Fitting an antibody to a charged patch on a GAF domain protein

A surface crowded with arginines and aspartates is awkward to grip. Charged side chains are comfortable in water, and a binder that covers them has to replace the interactions it takes away. This site, on a GAF domain-containing protein from Rhizocola hellebori, spreads such charges across several loops, with nonpolar residues among them.

The target sequence is: MSARQLVEADGATFVALDGEKCFYADEDSISPLWKGERFPVEHCIGGWAMTHQQTAVVPDIRLDDRITQSFYARTFVRSLVMVPIDVPAPVSAVGVYWSRVRRATDEEVTRLIRLAEAAGQALHRIAPPREGS

The starting antibody Fv is: VH: EVQLVESGGGLVQPGGSLRLSCAASGFTFSYYYYHWVRQAPGKGLEWVARIYPENNSKRYADSVKGRFTISADTSKNTAYLQMNSLRAEDTAVYYCAKLTVEDDVVAMDVWGQGTLVTVSS VL: DIQMTQSPSSLSASVGDRVTITCRASQDLDDFYVELLAWYQQKPGKAPKLLIYWVDRLQSGVPSRFSGSGSGTDFTLTISSLQPEDFATYYCQQLTPHSVTFGQGTKVEIK

A model of the two together, with the target as the first chain:
Amino acid sequence: MSARQLVEADGATFVALDGEKCFYADEDSISPLWKGERFPVEHCIGGWAMTHQQTAVVPDIRLDDRITQSFYARTFVRSLVMVPIDVPAPVSAVGVYWSRVRRATDEEVTRLIRLAEAAGQALHRIAPPREGS
Amino acid sequence: EVQLVESGGGLVQPGGSLRLSCAASGFTFSYYYYHWVRQAPGKGLEWVARIYPENNSKRYADSVKGRFTISADTSKNTAYLQMNSLRAEDTAVYYCAKLTVEDDVVAMDVWGQGTLVTVSS
Amino acid sequence: DIQMTQSPSSLSASVGDRVTITCRASQDLDDFYVELLAWYQQKPGKAPKLLIYWVDRLQSGVPSRFSGSGSGTDFTLTISSLQPEDFATYYCQQLTPHSVTFGQGTKVEIK
């Protein structure tokens, strides 16, 4: 089951730390987001989540000063949750996105955190050691 | 059932301090933004500050920055405005308002009845 | 910060009149932030009451004679047929990630 289906979202992304940038490595979305794009860590919500080792719950992107508004201006996104994958290190995150203003429920956030934990365990087992990972 | 109740207003001298409280009931406190909006006698509405208790995010109007501090205590379902270095121009009725951000609603839909702060010699 | 200027500052009208109040932003708003414009009614000694949010959406319990419209820098509140209980002061409001700005208010009085 994909992250998008788990919480009935309109989009999902996998974000990885790549030097001082966030790399949007993969997406599953009703319309294009940022797959293949790189942004400064300090300017993306995935970077915030990885740096703080905290889930970000954003009910309306227009009101959250962690959001770089220009990145979202031409997308469907109105709300999101960004969950860091902390194991073995906080170098990736899973984002889910909705096209409407909403606050993700505590149950939805818990499901996403557990998904992120499972993803982290899988990545740790199969990923070869690399510089900075 | 859903309500906000302000308290802590009163008469204070210039340079003094006062703490306002905004007690919330009837909803989950940490889900919403809380705003302080003031209205000087005979004047319009002026935004003062806001807090999002979920992540402790705070913003202030330039006119109060450095003098006022907004805070929240989720265990008491209460937001606070600590007002220091008060000036005559801070004299106003202070309203607390809940900003609802859910289900395609973004609006200050619940307001308290206000508490009067008078700054006078 | 965006400044919101209302016009007129006051008006006198009779019951049954169509009333239009305008609100102008000091700079062109991104379409992204236009959706965060609201209108409030305030009677003497009372807290503001939400009428309209998202430019043109009517708050629950507000009579259908109230409507909102606008885009860019110019927004309007319309009362299609003024009632005795509508004599009040009206405020527009713009919300951004960093601040909230109210218009200076428009007082609607009995002619």

HC and LC mark the binder's heavy and light chains, each numbered sequentially rather than by an antibody scheme. All structures and binding effects here are computed, not measured. Each mutant is made from the parent, the best design so far, and its mutations are carried forward only if predicted binding improves.

The first mutant changes LC Glu35 to Val, where the glutamate forms a salt bridge with target Arg62. It is predicted to underperform the parent by a wide margin, and it has no reliable bound structure. Valine is short and uncharged, so the likely cause is that the arginine loses its partner.

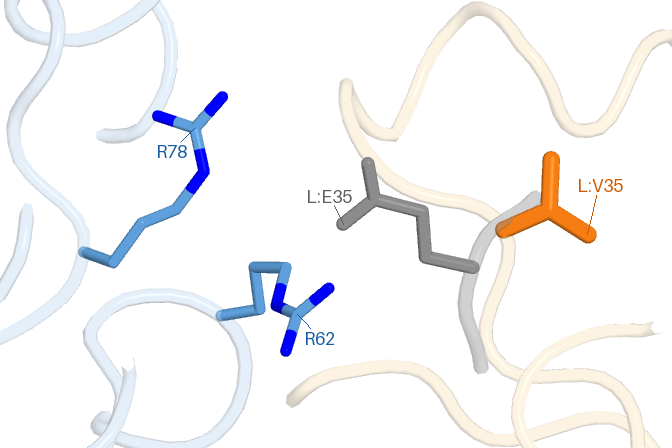
LC Glu35 to Val near target Arg62 and Arg78, with the old side chain gray, the new one orange and target residues blue. In every panel, a dashed line is a polar contact in that particular model; the text counts only contacts that most of the models share.

The next combines HC Tyr52 to Trp, LC Val34 to Arg and LC Thr96 to Trp. The tyrosine grazes target Val57, Pro59 and Arg103, the threonine grazes target Arg62 and Leu63, and the valine has no lasting contact. This mutant is modelled to engage the target more strongly, and becomes the parent. HC Trp52 rests against target Pro59, while LC Trp96 only brushes target Leu63 and LC Arg34 finds no partner. Nearby, LC Phe32 trades target Gln69 for Arg78, LC Tyr33 hydrogen bonds to that glutamine, and LC Pro97 lets go of target Leu63. A broad indole suits a proline ring, but the credit cannot be divided among the mutations.

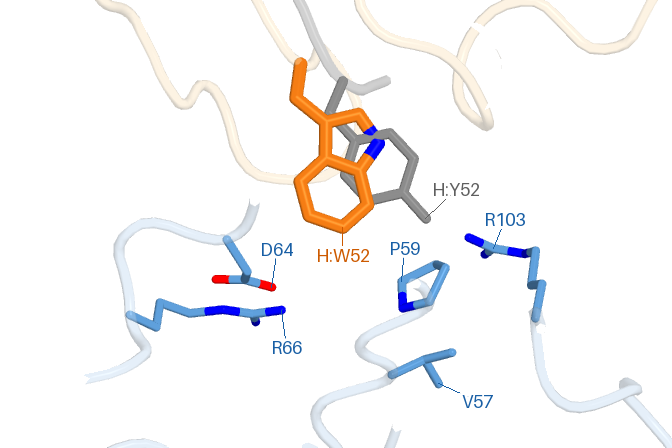
HC Tyr52 to Trp, with target Val57, Pro59, Asp64, Arg66 and Arg103.

HC Arg59 to Lys, LC Tyr33 to Arg and LC Leu36 to Ile come together. The original arginine pairs with target Asp65, the tyrosine and leucine lie against target Arg62, and the tyrosine also bonds to target Gln69. The set is predicted to hinder binding severely, leaving no dependable placement. Adding positive charge beside a target arginine may be responsible, though either conservative swap could contribute.

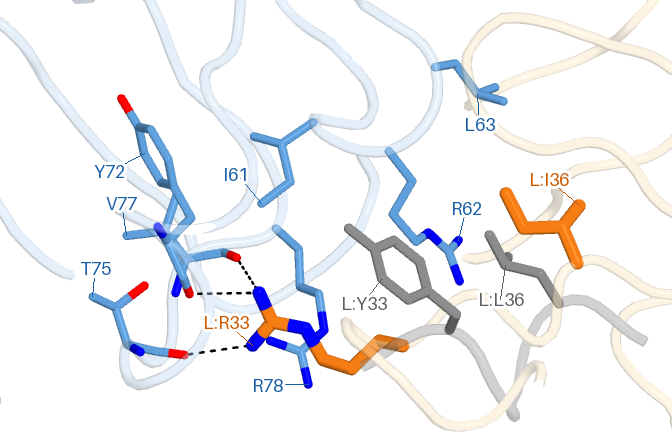
LC Tyr33 to Arg and LC Leu36 to Ile, with target residues including Arg62, Leu63 and Arg78.

Another mutant carries HC Asp103 to Phe, LC Phe32 to Glu and LC Pro97 to Ser. The aspartate forms a salt bridge with target Arg100, and the proline skims target Arg62 and Gln69. LC Phe32 nestles among target Ile61, Arg62, Ala73 and Arg78, its backbone bonding to Arg62. The prediction is sharply lower affinity, with no trustworthy complex. Glutamate might seem a good neighbor for arginines, but it probably cannot replace a ring against nonpolar surface. Removing the HC salt bridge may also matter.

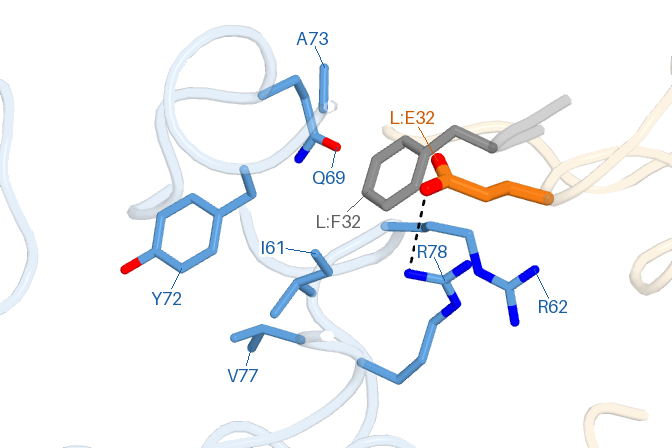
LC Phe32 to Glu, with target residues including Ile61, Arg62, Ala73 and Arg78.

LC Leu95 to Ile alters a residue with no persistent target contact in the current parent. The mutant is predicted to outperform the parent and replaces it. The isoleucine just reaches target Leu63, and HC Asp104 settles against target Arg100. Meanwhile HC Tyr33 loses a hydrogen bond to the target Leu63 backbone, and LC Tyr33 and LC Glu35 lose packing against target Arg62. These mixed shifts do not explain the gain.

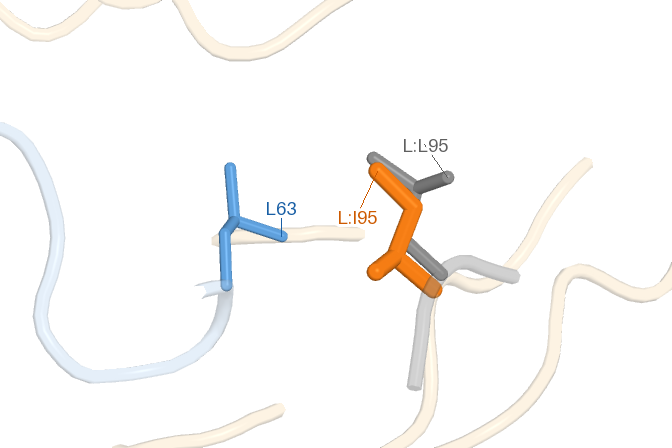
LC Leu95 to Ile, with target Leu63.

HC Val106 to Ile enlarges a side chain that sits against target Val101. This version is computed to engage the target less strongly than the parent. The isoleucine keeps that contact and LC Glu35 regains packing with target Arg62, but LC Tyr33 loses its bond to target Gln69. The extra carbon may nudge the fit elsewhere.

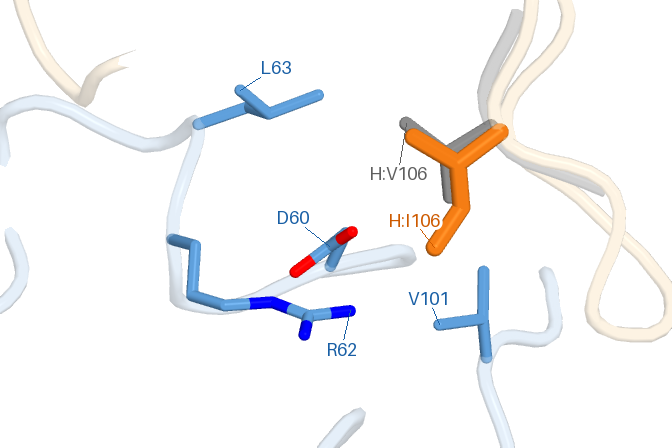
HC Val106 to Ile, with target Asp60, Arg62, Leu63 and Val101.

Next are HC Glu54 to Ile, LC Phe32 to Leu and LC Tyr33 to Leu. The glutamate pairs with target Arg103, the phenylalanine occupies its niche by target Ile61 and Ala73, and the tyrosine bonds to target Gln69. Together the mutations are expected to hinder binding greatly. HC Ile54 and LC Leu33 make no stable contact. LC Leu32 keeps the backbone bond to target Arg62 but packs against target Arg78 alone. Losing a salt bridge, a hydrogen bond and much of the ring's packing at once plausibly explains the drop.

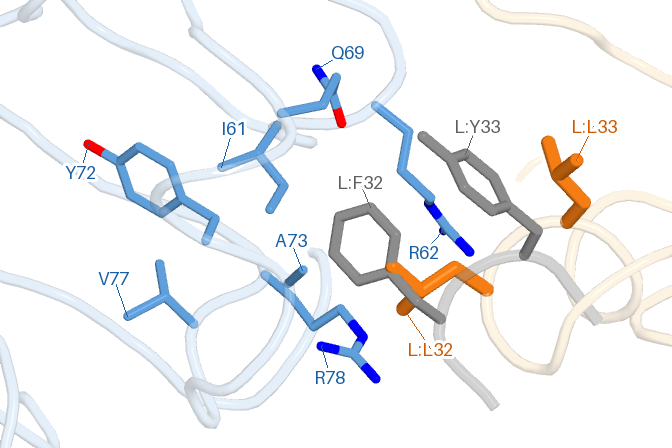
LC Phe32 to Leu and LC Tyr33 to Leu, with target residues including Arg62, Gln69 and Arg78.

HC Trp52 to Tyr is then joined by HC Arg59 to Lys and LC Glu35 to Met. The tryptophan covers target Pro59, the arginine pairs with target Asp65, and the glutamate now bridges target Arg62 and Arg78. Predicted affinity falls steeply. The replacements still touch target Pro59, Asp65 and Arg62 respectively, but the salt bridges are gone. HC Asn55 gains contact with target Arg66, and LC Phe32 slips off target Ala73. Touching a charged residue seems a poor substitute for pairing with it, although the smaller ring could share the blame.

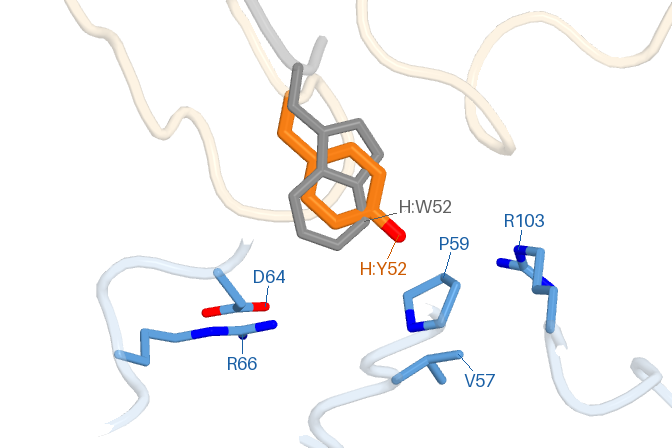
HC Trp52 to Tyr, with target Val57, Pro59, Asp64, Arg66 and Arg103.

HC Trp52 to Tyr returns with HC Asp103 to Gly and LC Pro97 to Ala. Here the tryptophan lies on target Pro59, the aspartate bonds backbone to backbone with target Val101, and the proline grazes target Gln69. The mutant is predicted to underperform the parent badly, and its position on the target is uncertain. Glycine can make the same backbone bond, but adding it and removing a proline may leave two loops too flexible.

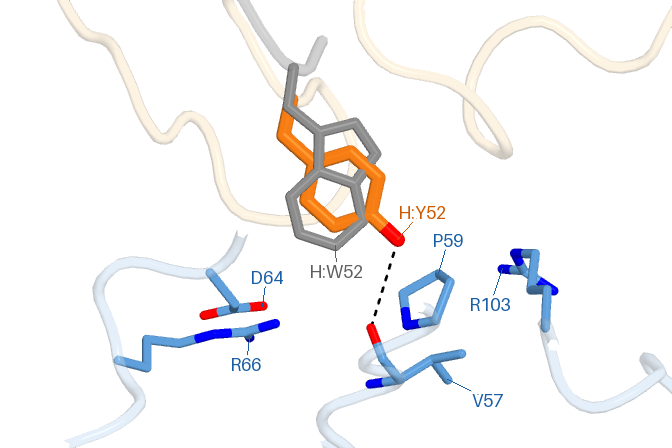
HC Trp52 to Tyr, near target Val57, Pro59, Asp64, Arg66 and Arg103.

The following mutant has HC Tyr32 to Asp, HC Asn55 to Ile and HC Leu99 to Met. The tyrosine has no regular partner, the asparagine lightly touches target Asp64 and Arg66, and the leucine brushes target Leu63. It is modelled to engage the target more strongly and becomes the parent. HC Ile55 now leans on target Arg66 and HC Met99 on target Leu63, while HC Asp32 stays unengaged. Elsewhere, HC Tyr31 bonds to target Asp106, HC Glu102 meets target Arg102 and the Arg103 backbone, and HC Val101 leaves target Asp60. Turning glancing contacts into nonpolar packing probably helps, though no mutation is tested alone.

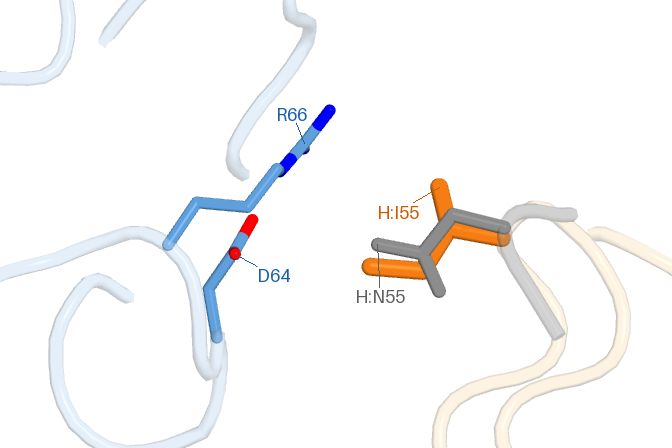
HC Asn55 to Ile, with target Asp64 and Arg66.

HC Val106 to Ile is tried on this new parent, where the valine still adjoins target Val101. It is again predicted to hinder binding. The contact survives and no others change, so they offer no explanation.

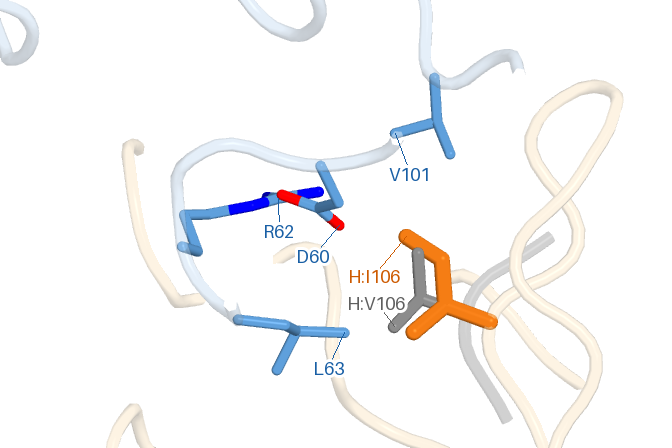
HC Val106 to Ile, near target Asp60, Arg62, Leu63 and Val101.

HC Thr100 to Ile removes a hydroxyl from a residue with no sustained target contact. Computed affinity is roughly preserved, so the parent stays. The isoleucine does not engage the target either, which may be why it makes little difference.

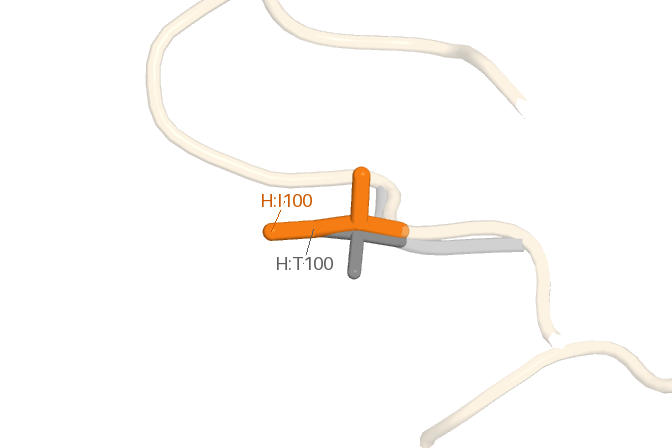
HC Thr100 to Ile, with no target residue close enough to draw.

LC Asp56 to Asn neutralizes another side chain without a steady partner on the target. This mutant is predicted to roughly match the parent and is not kept. The asparagine is equally uninvolved, suggesting that this particular negative charge is dispensable.

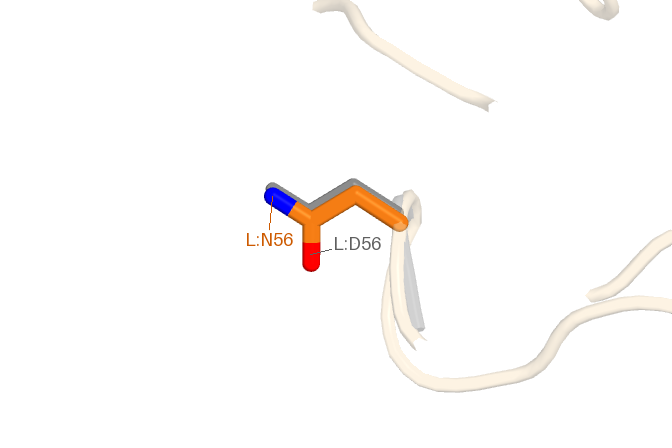
LC Asp56 to Asn, with no target residue close enough to draw.

HC Lys58 to Pro is combined with HC Val106 to Ile and LC Asp56 to Asn. The lysine skims target Asp65, the valine meets target Val101, and the aspartate has no target partner. The mutant is expected to engage the target less strongly. The mutated positions keep their contacts, and target Asp65 gains a salt bridge from HC Arg50 and packing from HC Arg59. However, HC Glu102 loses target Arg102 and Arg103, and HC Asp104 loses target Arg100. Those losses may outweigh the gains.

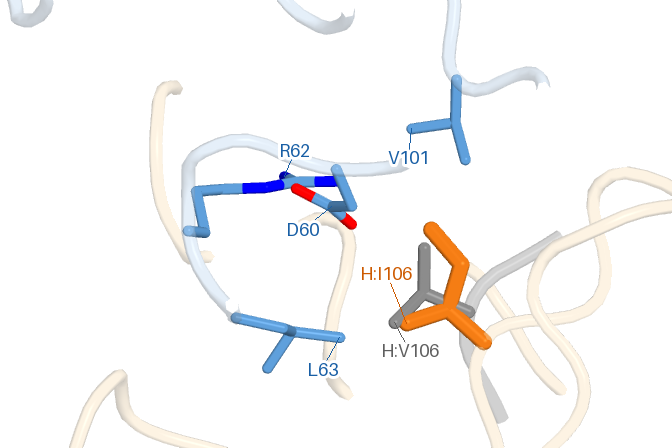
HC Val106 to Ile, beside target Asp60, Arg62, Leu63 and Val101.

A related mutant carries HC Lys58 to Pro, HC Thr100 to Ile and HC Val106 to Ile. As before, the lysine grazes target Asp65, the threonine is unengaged and the valine contacts target Val101. The set is predicted to be about neutral for binding, and the parent stands. Contacts are unchanged, leaving it unclear why HC Ile106 brings no net penalty here.

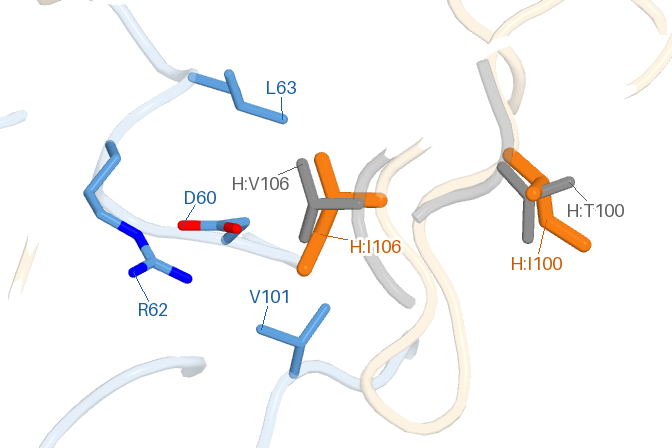
HC Val106 to Ile and HC Thr100 to Ile, with target Asp60, Arg62, Leu63 and Val101.

HC Thr100 to Ile and HC Val106 to Ile are also tried with LC Asp56 to Asn. Of the old residues, only the valine holds a contact, with target Val101. Predicted affinity is about preserved, and the mutant is not adopted. Contacts again stay the same. Both mutants that tolerate HC Ile106 contain HC Ile100, hinting at compensation within that loop, though the pair is never tested by itself.

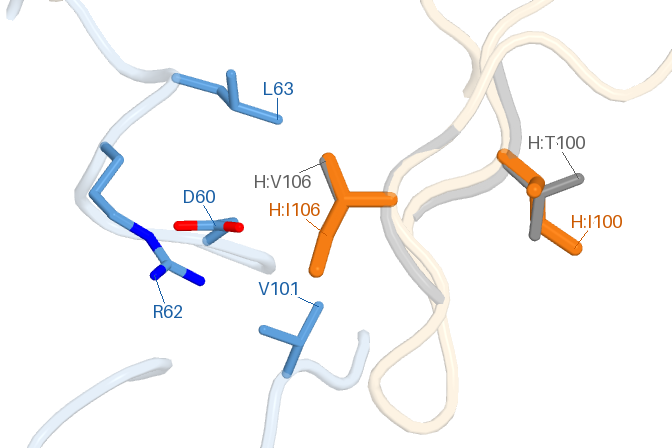
HC Val106 to Ile and HC Thr100 to Ile, near target Asp60, Arg62, Leu63 and Val101.

The best design overall carries HC Tyr32 to Asp, Tyr52 to Trp, Asn55 to Ile and Leu99 to Met, plus LC Val34 to Arg, Leu95 to Ile and Thr96 to Trp. It is predicted to bind far better than the start, with a confidently modelled interface.

Its sequence is: VH: EVQLVESGGGLVQPGGSLRLSCAASGFTFSYDYYHWVRQAPGKGLEWVARIWPEINSKRYADSVKGRFTISADTSKNTAYLQMNSLRAEDTAVYYCAKMTVEDDVVAMDVWGQGTLVTVSS VL: DIQMTQSPSSLSASVGDRVTITCRASQDLDDFYRELLAWYQQKPGKAPKLLIYWVDRLQSGVPSRFSGSGSGTDFTLTISSLQPEDFATYYCQQIWPHSVTFGQGTKVEIK

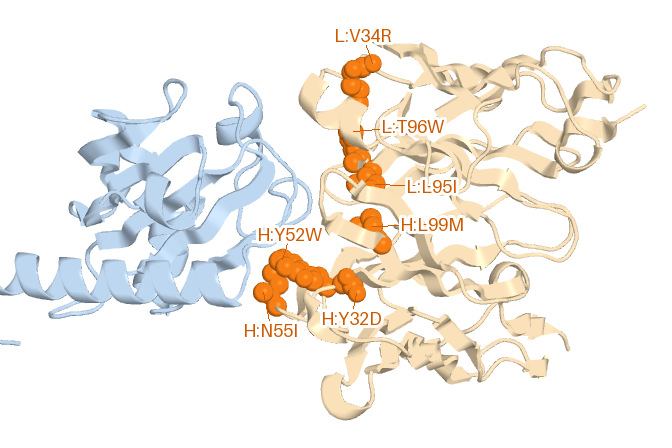
The final complex, with the target pale blue, the binder pale orange and side chains that differ from the start as orange spheres.

For this target, the predictions favor well-placed charge partners. The clearest is LC Glu35, facing target Arg62 and Arg78. Combined mutations also point to HC Glu54 for target Arg103 and HC Arg59 for target Asp65. Alongside these, HC Glu102, Asp103 and Asp104 line target Arg100 through Arg103, partly through backbone hydrogen bonds.

Around the charges, the predictions favor rings and nonpolar packing, again on evidence from grouped mutations. LC Phe32 fills the niche by target Ile61 and Ala73, and LC Tyr33 bonds to target Gln69. HC Trp52, Ile55 and Met99 cover target Pro59, Arg66 and Leu63 respectively. The changes to avoid, by the same predictions, are trading salt bridges for mere contact, replacing the LC Phe32 and Tyr33 rings, and enlarging HC Val106 to Ile on its own.